Mutating a nanobody against a CGNR zinc finger protein

The starting design is a 117-residue nanobody that sits across helices, loops and a short strand of its target, a zinc finger CGNR domain-containing protein from Actinomycetes.

Target sequence: MDFIGYRSDALGAAVALVNAMAGRPVGPAEPQPGLRDVLVEHGYLAGRAPASVEPALRRWALRLRTVFEAVDLDAAAAAVNALLADVVIGPHLSGHDGQRWHLHYTPPEASLVDRVRSTTAFALAMLVSEYGTDRHGVCAAEGCSRVYADTSRNAARRYCSPACANRSAVAAHRARARMRGTTGTTGRLSPGPAADGDQSDR

Starting nanobody: QLQLVESGGGLVQAGGSLRLSCTASGSAISEGWFRQGPGKEREFVAYINVDDGITYYADSVKGRFTISRDNAKNTLYLQMNSLKSEDTAVYYCAAKYKSSGGNRTVWGKGTRVTVSS

Predicted structure:
Amino acid sequence: MDFIGYRSDALGAAVALVNAMAGRPVGPAEPQPGLRDVLVEHGYLAGRAPASVEPALRRWALRLRTVFEAVDLDAAAAAVNALLADVVIGPHLSGHDGQRWHLHYTPPEASLVDRVRSTTAFALAMLVSEYGTDRHGVCAAEGCSRVYADTSRNAARRYCSPACANRSAVAAHRARARMRGTTGTTGRLSPGPAADGDQSDR
Amino acid sequence: QLQLVESGGGLVQAGGSLRLSCTASGSAISEGWFRQGPGKEREFVAYINVDDGITYYADSVKGRFTISRDNAKNTLYLQMNSLKSEDTAVYYCAAKYKSSGGNRTVWGKGTRVTVSS
């Protein structure tokens, strides 16, 4: 358990922001939430987002993406350090009536953009510091440009979504079947299912 | 078969310039240059995203080195200006690729750069 509390929302926010704002072709039929939805879902915003924040957060998302695309740990660390050099820092404990005290690392007066930048940069810094490059990357599915991060204990994630994982598993199965077919090795001819277009000419 | 082949290394005087090339097979997500000086560990030099061209540099080379690519030739470059003796190293290119098991990094064999004082 991490007492400095990388927030699961902050790492998830970094992933969501990159996938929503960093302007890449995506696989078919999987719409991305807009910026406002990302900010609301990850606890940065209760109401309207000012229109003026979108260009700044789009530029930030492009920078965050470089961490996910880094070729190795040294490149990831360099990208994270560049992010950290540009964020506003002001650590303090925060709490309310009866609420647990927790660490905030931006000043209380930080703007929406500054809060998003600082929390997402710190979340990636903690991820890379703790796990190197083992828990983040670009979705392995063909044609998908989304990124992922994996905070589970198994660290097995390689896809941005179950849909992409399923698509890749189906493609791999078909490729193996084609390889068996091209070797010319078949057992005895089996009748295919007789339903719907039995094309076997046994 | 993913392969990276570096070229362009050689001997150059301090203050001089040299351009390294790395020809890749396949389509990478991102590419970078690394170096290993005598008796040192390999260190990061520069990184580029293949699609959008965003770059990052190690502090020791900022303003002197420029990473770039020619997408038509699938070739990565490192332009090295104002070379110093501490830039003497074997330079490696590396690329990150998708694979069925996740992302995978492939390394070139390296090209030697010697900067004489």

Residues are numbered sequentially along each chain, not by an antibody scheme. The binder's Ile29, Ser30, Phe34, Asn49, Lys96 and Thr105 gather around target residues Phe68 to Asp72. Its Phe44, Tyr47, Ile54 and Tyr56 lie against the flanking helices, while its Lys98 and Asn103 reach the target segment from Val138 to Cys144. Every structure and binding effect here is a computed estimate, plausible but never measured.

Each variant is made from, and compared with, the best design so far, called the template. All mutations are in the binder.

1. The backbone of Gly101 hydrogen-bonds to target Arg158. Is the Gly101Asp variant predicted to bind more tightly than the starting design? Yes, it is, and it becomes the template. Asp101 only grazes Arg158, and the hydrogen bond is gone. Attraction between the opposite charges might help, but no salt bridge appears, so the contacts leave the gain unexplained.

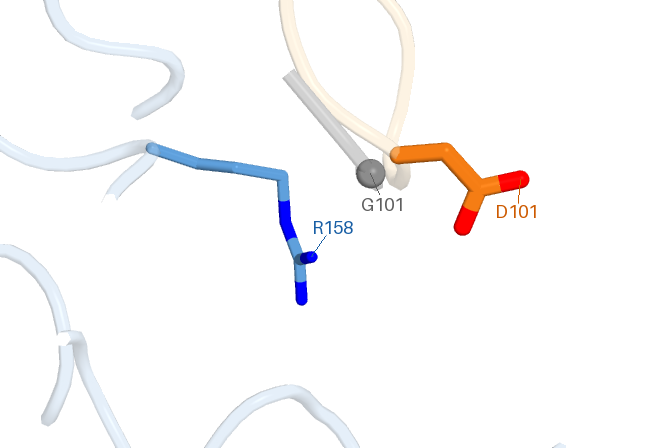
Gly101Asp beside target Arg158, with the old residue in gray, the new one in orange and the target in blue. Throughout, dashed lines are the polar contacts of just the one model drawn; some don't hold up in repeat predictions, and the text doesn't count them.

2. Lys98 hydrogen-bonds to the target backbone at Cys139, Ala141 and Cys144 and rests against Ala140. Does Lys98Met weaken or strengthen predicted binding? It weakens it greatly, and Lys98 stays. The variant cannot be placed on the target with confidence. Methionine has a similar reach but no ammonium group to donate hydrogen bonds to backbone carbonyls, so the binder probably loses an anchor in this loop.

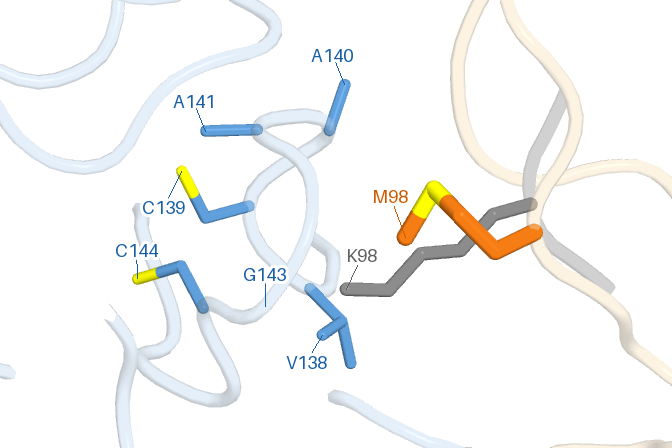
Lys98Met with target Val138, Cys139, Ala140, Ala141, Gly143 and Cys144.

3. Ser30 lies against target Glu69 and hydrogen-bonds to its backbone. If we make Ser30Ile, do we lose predicted affinity? Yes, it falls sharply, and the mutation is dropped. No reliable binding arrangement emerges. Isoleucine removes the hydroxyl and adds a branched hydrocarbon, and either change could be costly so close to the target's main chain.

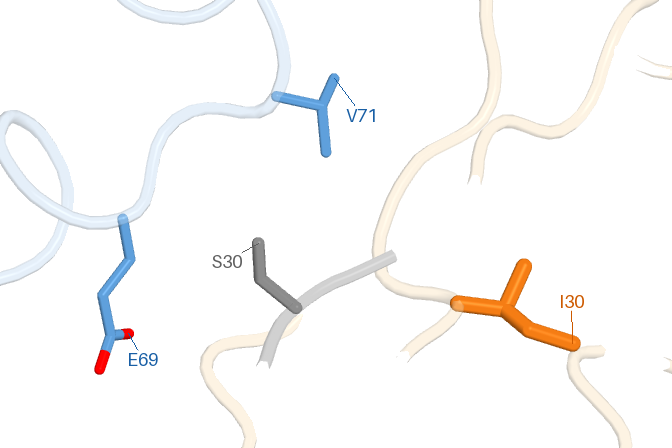
Ser30Ile laid onto the template's pose, with target Glu69 and Val71.

4. Ser30Leu replaces the same serine, the partner of target Glu69. True or false: this variant is predicted to bind less tightly than the template. True, far less tightly, so Ser30 remains. Again the binder's position is uncertain. Leucine branches farther from the backbone than isoleucine, yet both fare badly, which suggests that the site needs serine's small size, its hydrogen bond, or both.

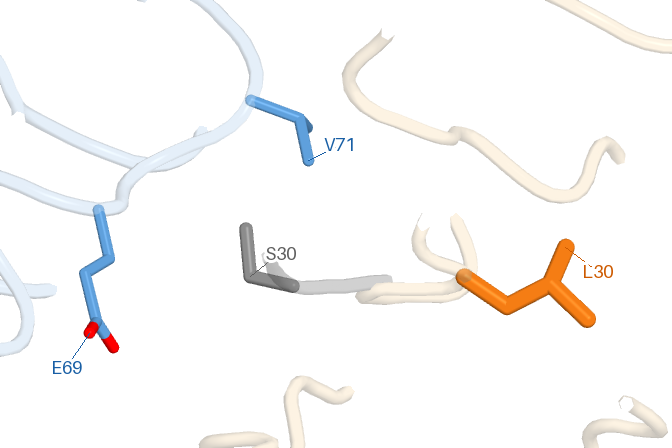
Ser30Leu superimposed on the template's pose, near target Glu69 and Val71.

5. Asn49 hydrogen-bonds to target Glu69. Does Asn49Lys leave predicted binding better or worse? Worse, and the template keeps Asn49. The lysine forms a salt bridge with Glu69 and touches target Thr66, but it also approaches the positive target Arg65. Meanwhile binder Asp51 ends up near the like-charged Glu69, and binder Ile54 loses contact with target Leu62. These costs seem to outweigh the new salt bridge: an added charge has to suit all its neighbours.

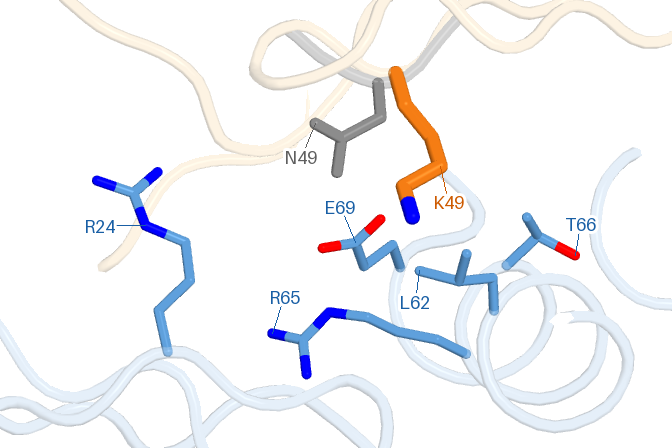
Asn49Lys among target Arg24, Leu62, Arg65, Thr66 and Glu69.

6. Gly102 makes only glancing contact with target Ala140 and Arg158. Is the Gly102Ala variant expected to bind more tightly than the template? No; predicted binding is weaker, and the glycine stays. Alanine makes the same faint contacts, so they do not account for the loss. The binder loop may need a backbone shape that glycine adopts more easily.

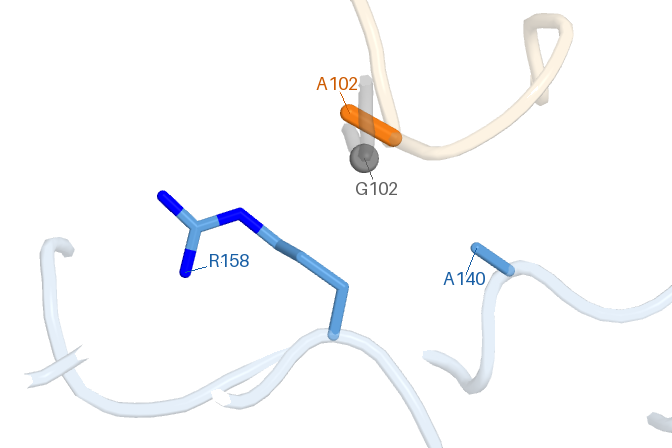
Gly102Ala with target Ala140 and Arg158.

7. Ala95 just brushes target Val71. Does Ala95Lys weaken or strengthen modelled binding? It weakens it and is set aside. Lysine touches Val71 just as lightly, and the loss comes despite a new salt bridge between binder Arg42 and target Asp72. The contacts give no clear cause, though a positive charge may be hard to accommodate here, next to the binder's own Lys96.

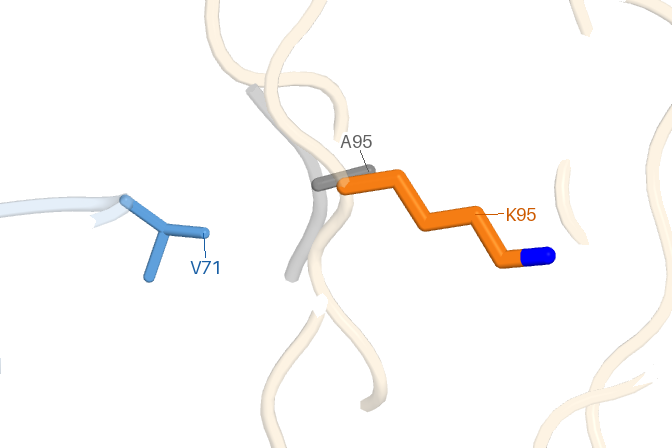
Ala95Lys and target Val71.

8. In the template, Asp52 forms a salt bridge with target Arg24. If we make Asp52Met, do we lose predicted affinity? No, we gain it, and Asp52Met/Gly101Asp becomes the template. Met52 gives up the salt bridge and settles against target Leu62. Binder Tyr47 also gains hydrogen bonds to the backbone of target Thr66 and Ala70, along with packing against Ala70. A nonpolar partner for Leu62 and a closer fit along the helix are probably worth more than the ion pair, for which water competes.

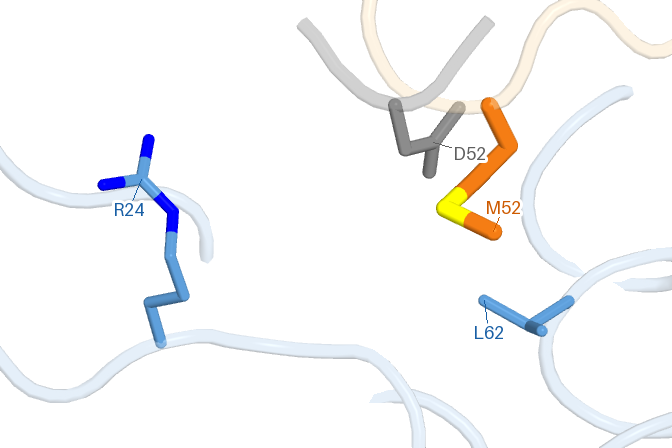
Asp52Met with target Arg24 and Leu62.

9. Asp51 now sits near target Glu69, another negative charge. True or false: the Asp51Arg variant is predicted to bind less tightly than the template. False; the two come out roughly equal, and Asp51 is retained. Arginine hydrogen-bonds to the backbone of target Ala22 and lies against target Arg65, while binder Lys96 stops packing against Glu69. One like-charge pairing has replaced another, so gains and losses may cancel.

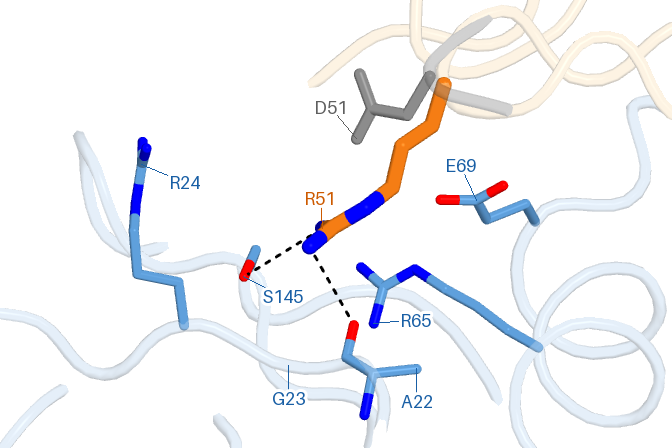
Asp51Arg with target Ala22, Gly23, Arg24, Arg65, Glu69 and Ser145.

10. Arg104 has no lasting contact with the target. Does Arg104Lys leave computed binding better or worse? Neither; it looks about equal, and the template stands. Lysine finds no consistent partner either. Keeping the charge at a position that does not engage the target presumably changes little.

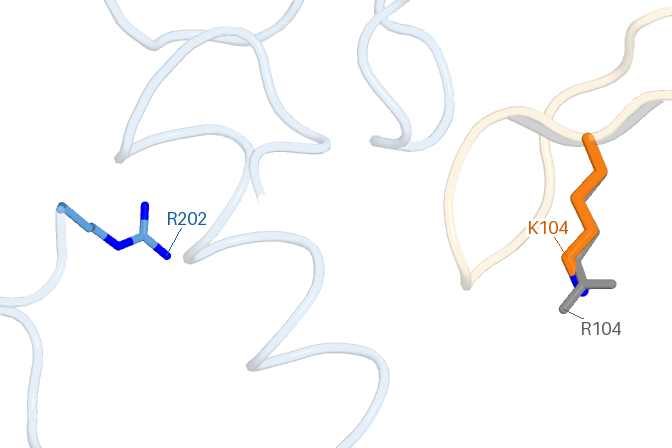
Arg104Lys and target Arg202.

11. Asp101 lightly touches target Arg158, and Asp101Gly restores the starting residue while keeping Met52. Is this variant predicted to bind more tightly than the template? No, the prediction is essentially unchanged, and Asp101 is carried forward. Glycine recovers its backbone hydrogen bond to Arg158. The earlier advantage of aspartate does not show up alongside Met52, so it may depend on the rest of the design.

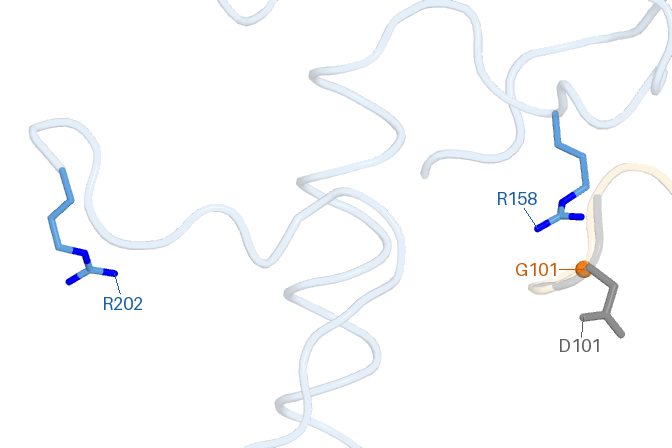
Asp101Gly with target Arg158 and Arg202.

12. Ala95 still makes only marginal contact with target Val71. Does Ala95Met weaken or strengthen predicted binding? Neither; it holds steady, and alanine stays. Methionine also does no more than skim Val71. Since this long, neutral side chain is tolerated, the trouble with lysine here was more likely its charge than its length.

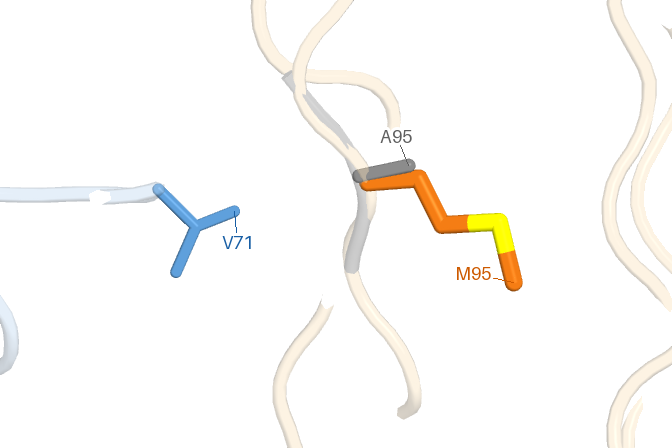
Ala95Met and target Val71.

13. Asn103 rests on target Val138 and hydrogen-bonds to its backbone. If we make Asn103Val, do we lose affinity? No, predicted affinity is kept, though with no gain the template is unchanged. Valine loosely touches target Val138, Cys139 and Ala140. Binder Lys96 gains packing against target Ala70 but loses its bond to the backbone of target Phe68, and binder Asp51 is no longer close to target Glu69. The asparagine's hydrogen bond appears dispensable, or these shifts make up for it.

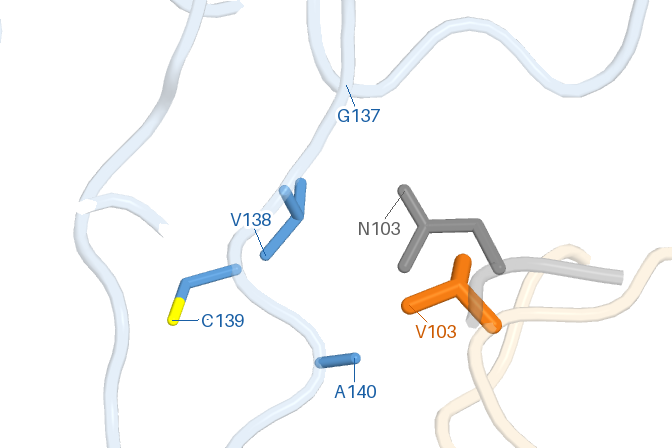
Asn103Val beside target Gly137, Val138, Cys139 and Ala140.

14. Tyr47 lies against target Thr66, Ala70 and Ala75 and hydrogen-bonds to the backbone of Thr66 and Ala70. True or false: the Tyr47Ile variant is expected to bind less tightly than the template. True, and Tyr47 is kept. Isoleucine makes no stable contact with the target. Binder Phe44 also loses its packing against target Asp74 and Ala75, as does binder Asn49 against Thr66, although binder Met52 picks up target Arg65. Tyrosine's reach and hydroxyl probably help seat its neighbours as well as itself.

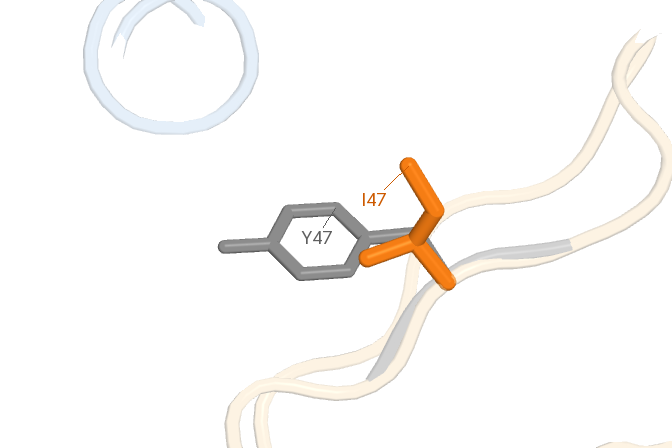
Tyr47Ile, with the template laid onto the variant's pose and no target residue near enough to draw.

15. Gly32 sits at the edge of contact with target Val71. Does Gly32Ala leave predicted binding better or worse? Worse, so the glycine remains. Alanine itself scarcely meets Val71, but binder Phe44 loses its packing against target Asp74, Ala75 and Ala78. New contacts form elsewhere: a salt bridge from binder Arg42 to target Asp72, a hydrogen bond from binder Tyr47 to target Glu69, and packing of binder Met52 against target Gly23. The added methyl may nudge the binder into a poorer fit on the helix.

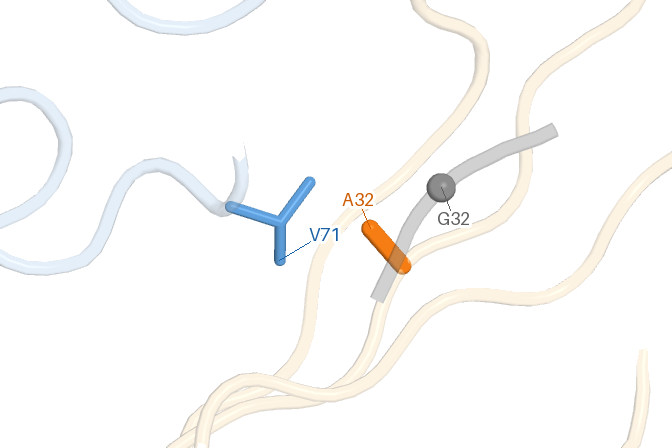
Gly32Ala and target Val71.

16. Ser99 has no regular partner on the target. Is the Ser99Thr variant predicted to bind more tightly than the template? No, it comes out about the same and is not adopted. Threonine just reaches target Ala140, apparently too lightly for the extra methyl group to matter.

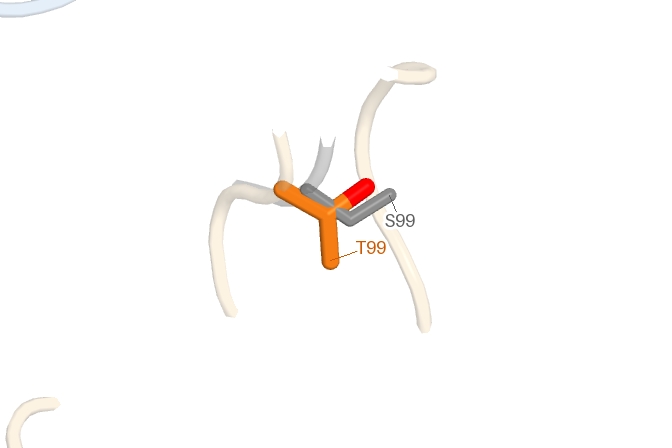
Ser99Thr, with no target residue close enough to be shown.

17. Asn103Tyr puts a ring in place of the asparagine that packs against and hydrogen-bonds to target Val138. Does it weaken or strengthen modelled binding? Neither; the prediction is steady, and Asn103 stays. Tyrosine lies against Val138 without the hydrogen bond. Binder Ile29 loses its packing against Val138 and binder Lys96 against target Glu69, while binder Asp51 is no longer near that glutamate's charge. Together with the valine result, this suggests that position 103 accepts quite different side chains.

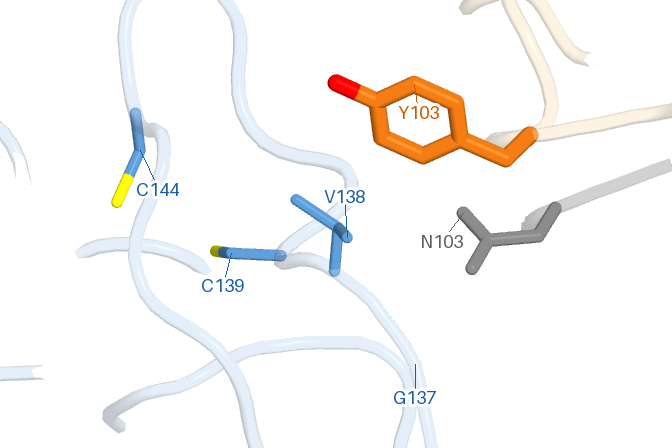
Asn103Tyr with target Gly137, Val138, Cys139 and Cys144.

18. Met52 rests against target Leu62. If we make Met52Tyr, do we lose predicted affinity? No, it is maintained, and the template keeps methionine. Tyrosine also covers Leu62, although binder Tyr47 loses its hydrogen bond to target Ala70 and binder Asn49 its packing against target Thr66. Either a flexible chain or an aromatic ring seems able to supply the nonpolar surface that suits Leu62.

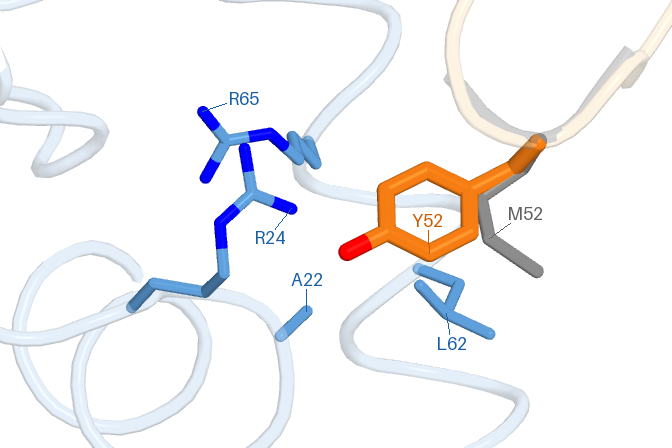
Met52Tyr with target Ala22, Arg24, Leu62 and Arg65.

The best design overall is Asp52Met/Gly101Asp. It is predicted to bind far better than the starting design, and its interface is modelled with confidence.

Final nanobody: QLQLVESGGGLVQAGGSLRLSCTASGSAISEGWFRQGPGKEREFVAYINVDMGITYYADSVKGRFTISRDNAKNTLYLQMNSLKSEDTAVYYCAAKYKSSDGNRTVWGKGTRVTVSS

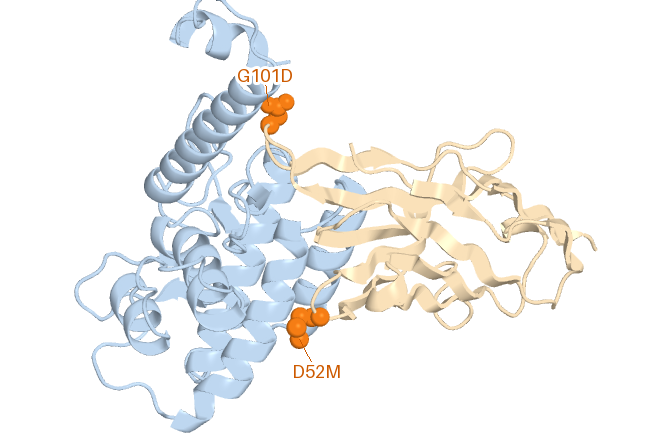
The whole final complex, with the target in pale blue, the binder in pale orange and the binder's Met52 and Asp101 side chains as orange spheres.

What does this target want from a binder? Above all, the predictions favor polar side chains that reach its backbone: lysine at binder position 98 for the target loop from Cys139 to Cys144, and a small serine at 30 for target Glu69. Nonpolar replacements at these positions cause the largest predicted losses. Tyrosine at 47 is also favored, combining backbone hydrogen bonds with packing around target Thr66 and Ala70. The binder's Ile29, Phe34, Phe44, Ile54, Tyr56, Lys96 and Thr105 supply much of the remaining contact, but no variant tests them directly.

At binder position 52, the predictions favor a side chain that can cover target Leu62, with methionine and tyrosine about equal. They prefer neutral asparagine to lysine at 49, where target Arg65 and Glu69 present opposite charges side by side. Binder positions 51, 99, 103 and 104 tolerate the replacements tried, and 101 takes aspartate or glycine once Met52 is present.

The predictions argue against enlarging the binder's Gly32 or Gly102 and against placing lysine at 95, even though these positions hardly meet the target. They also give little reason to chase salt bridges here: they favor preserving the backbone hydrogen bonds and packing closely along the target's helices.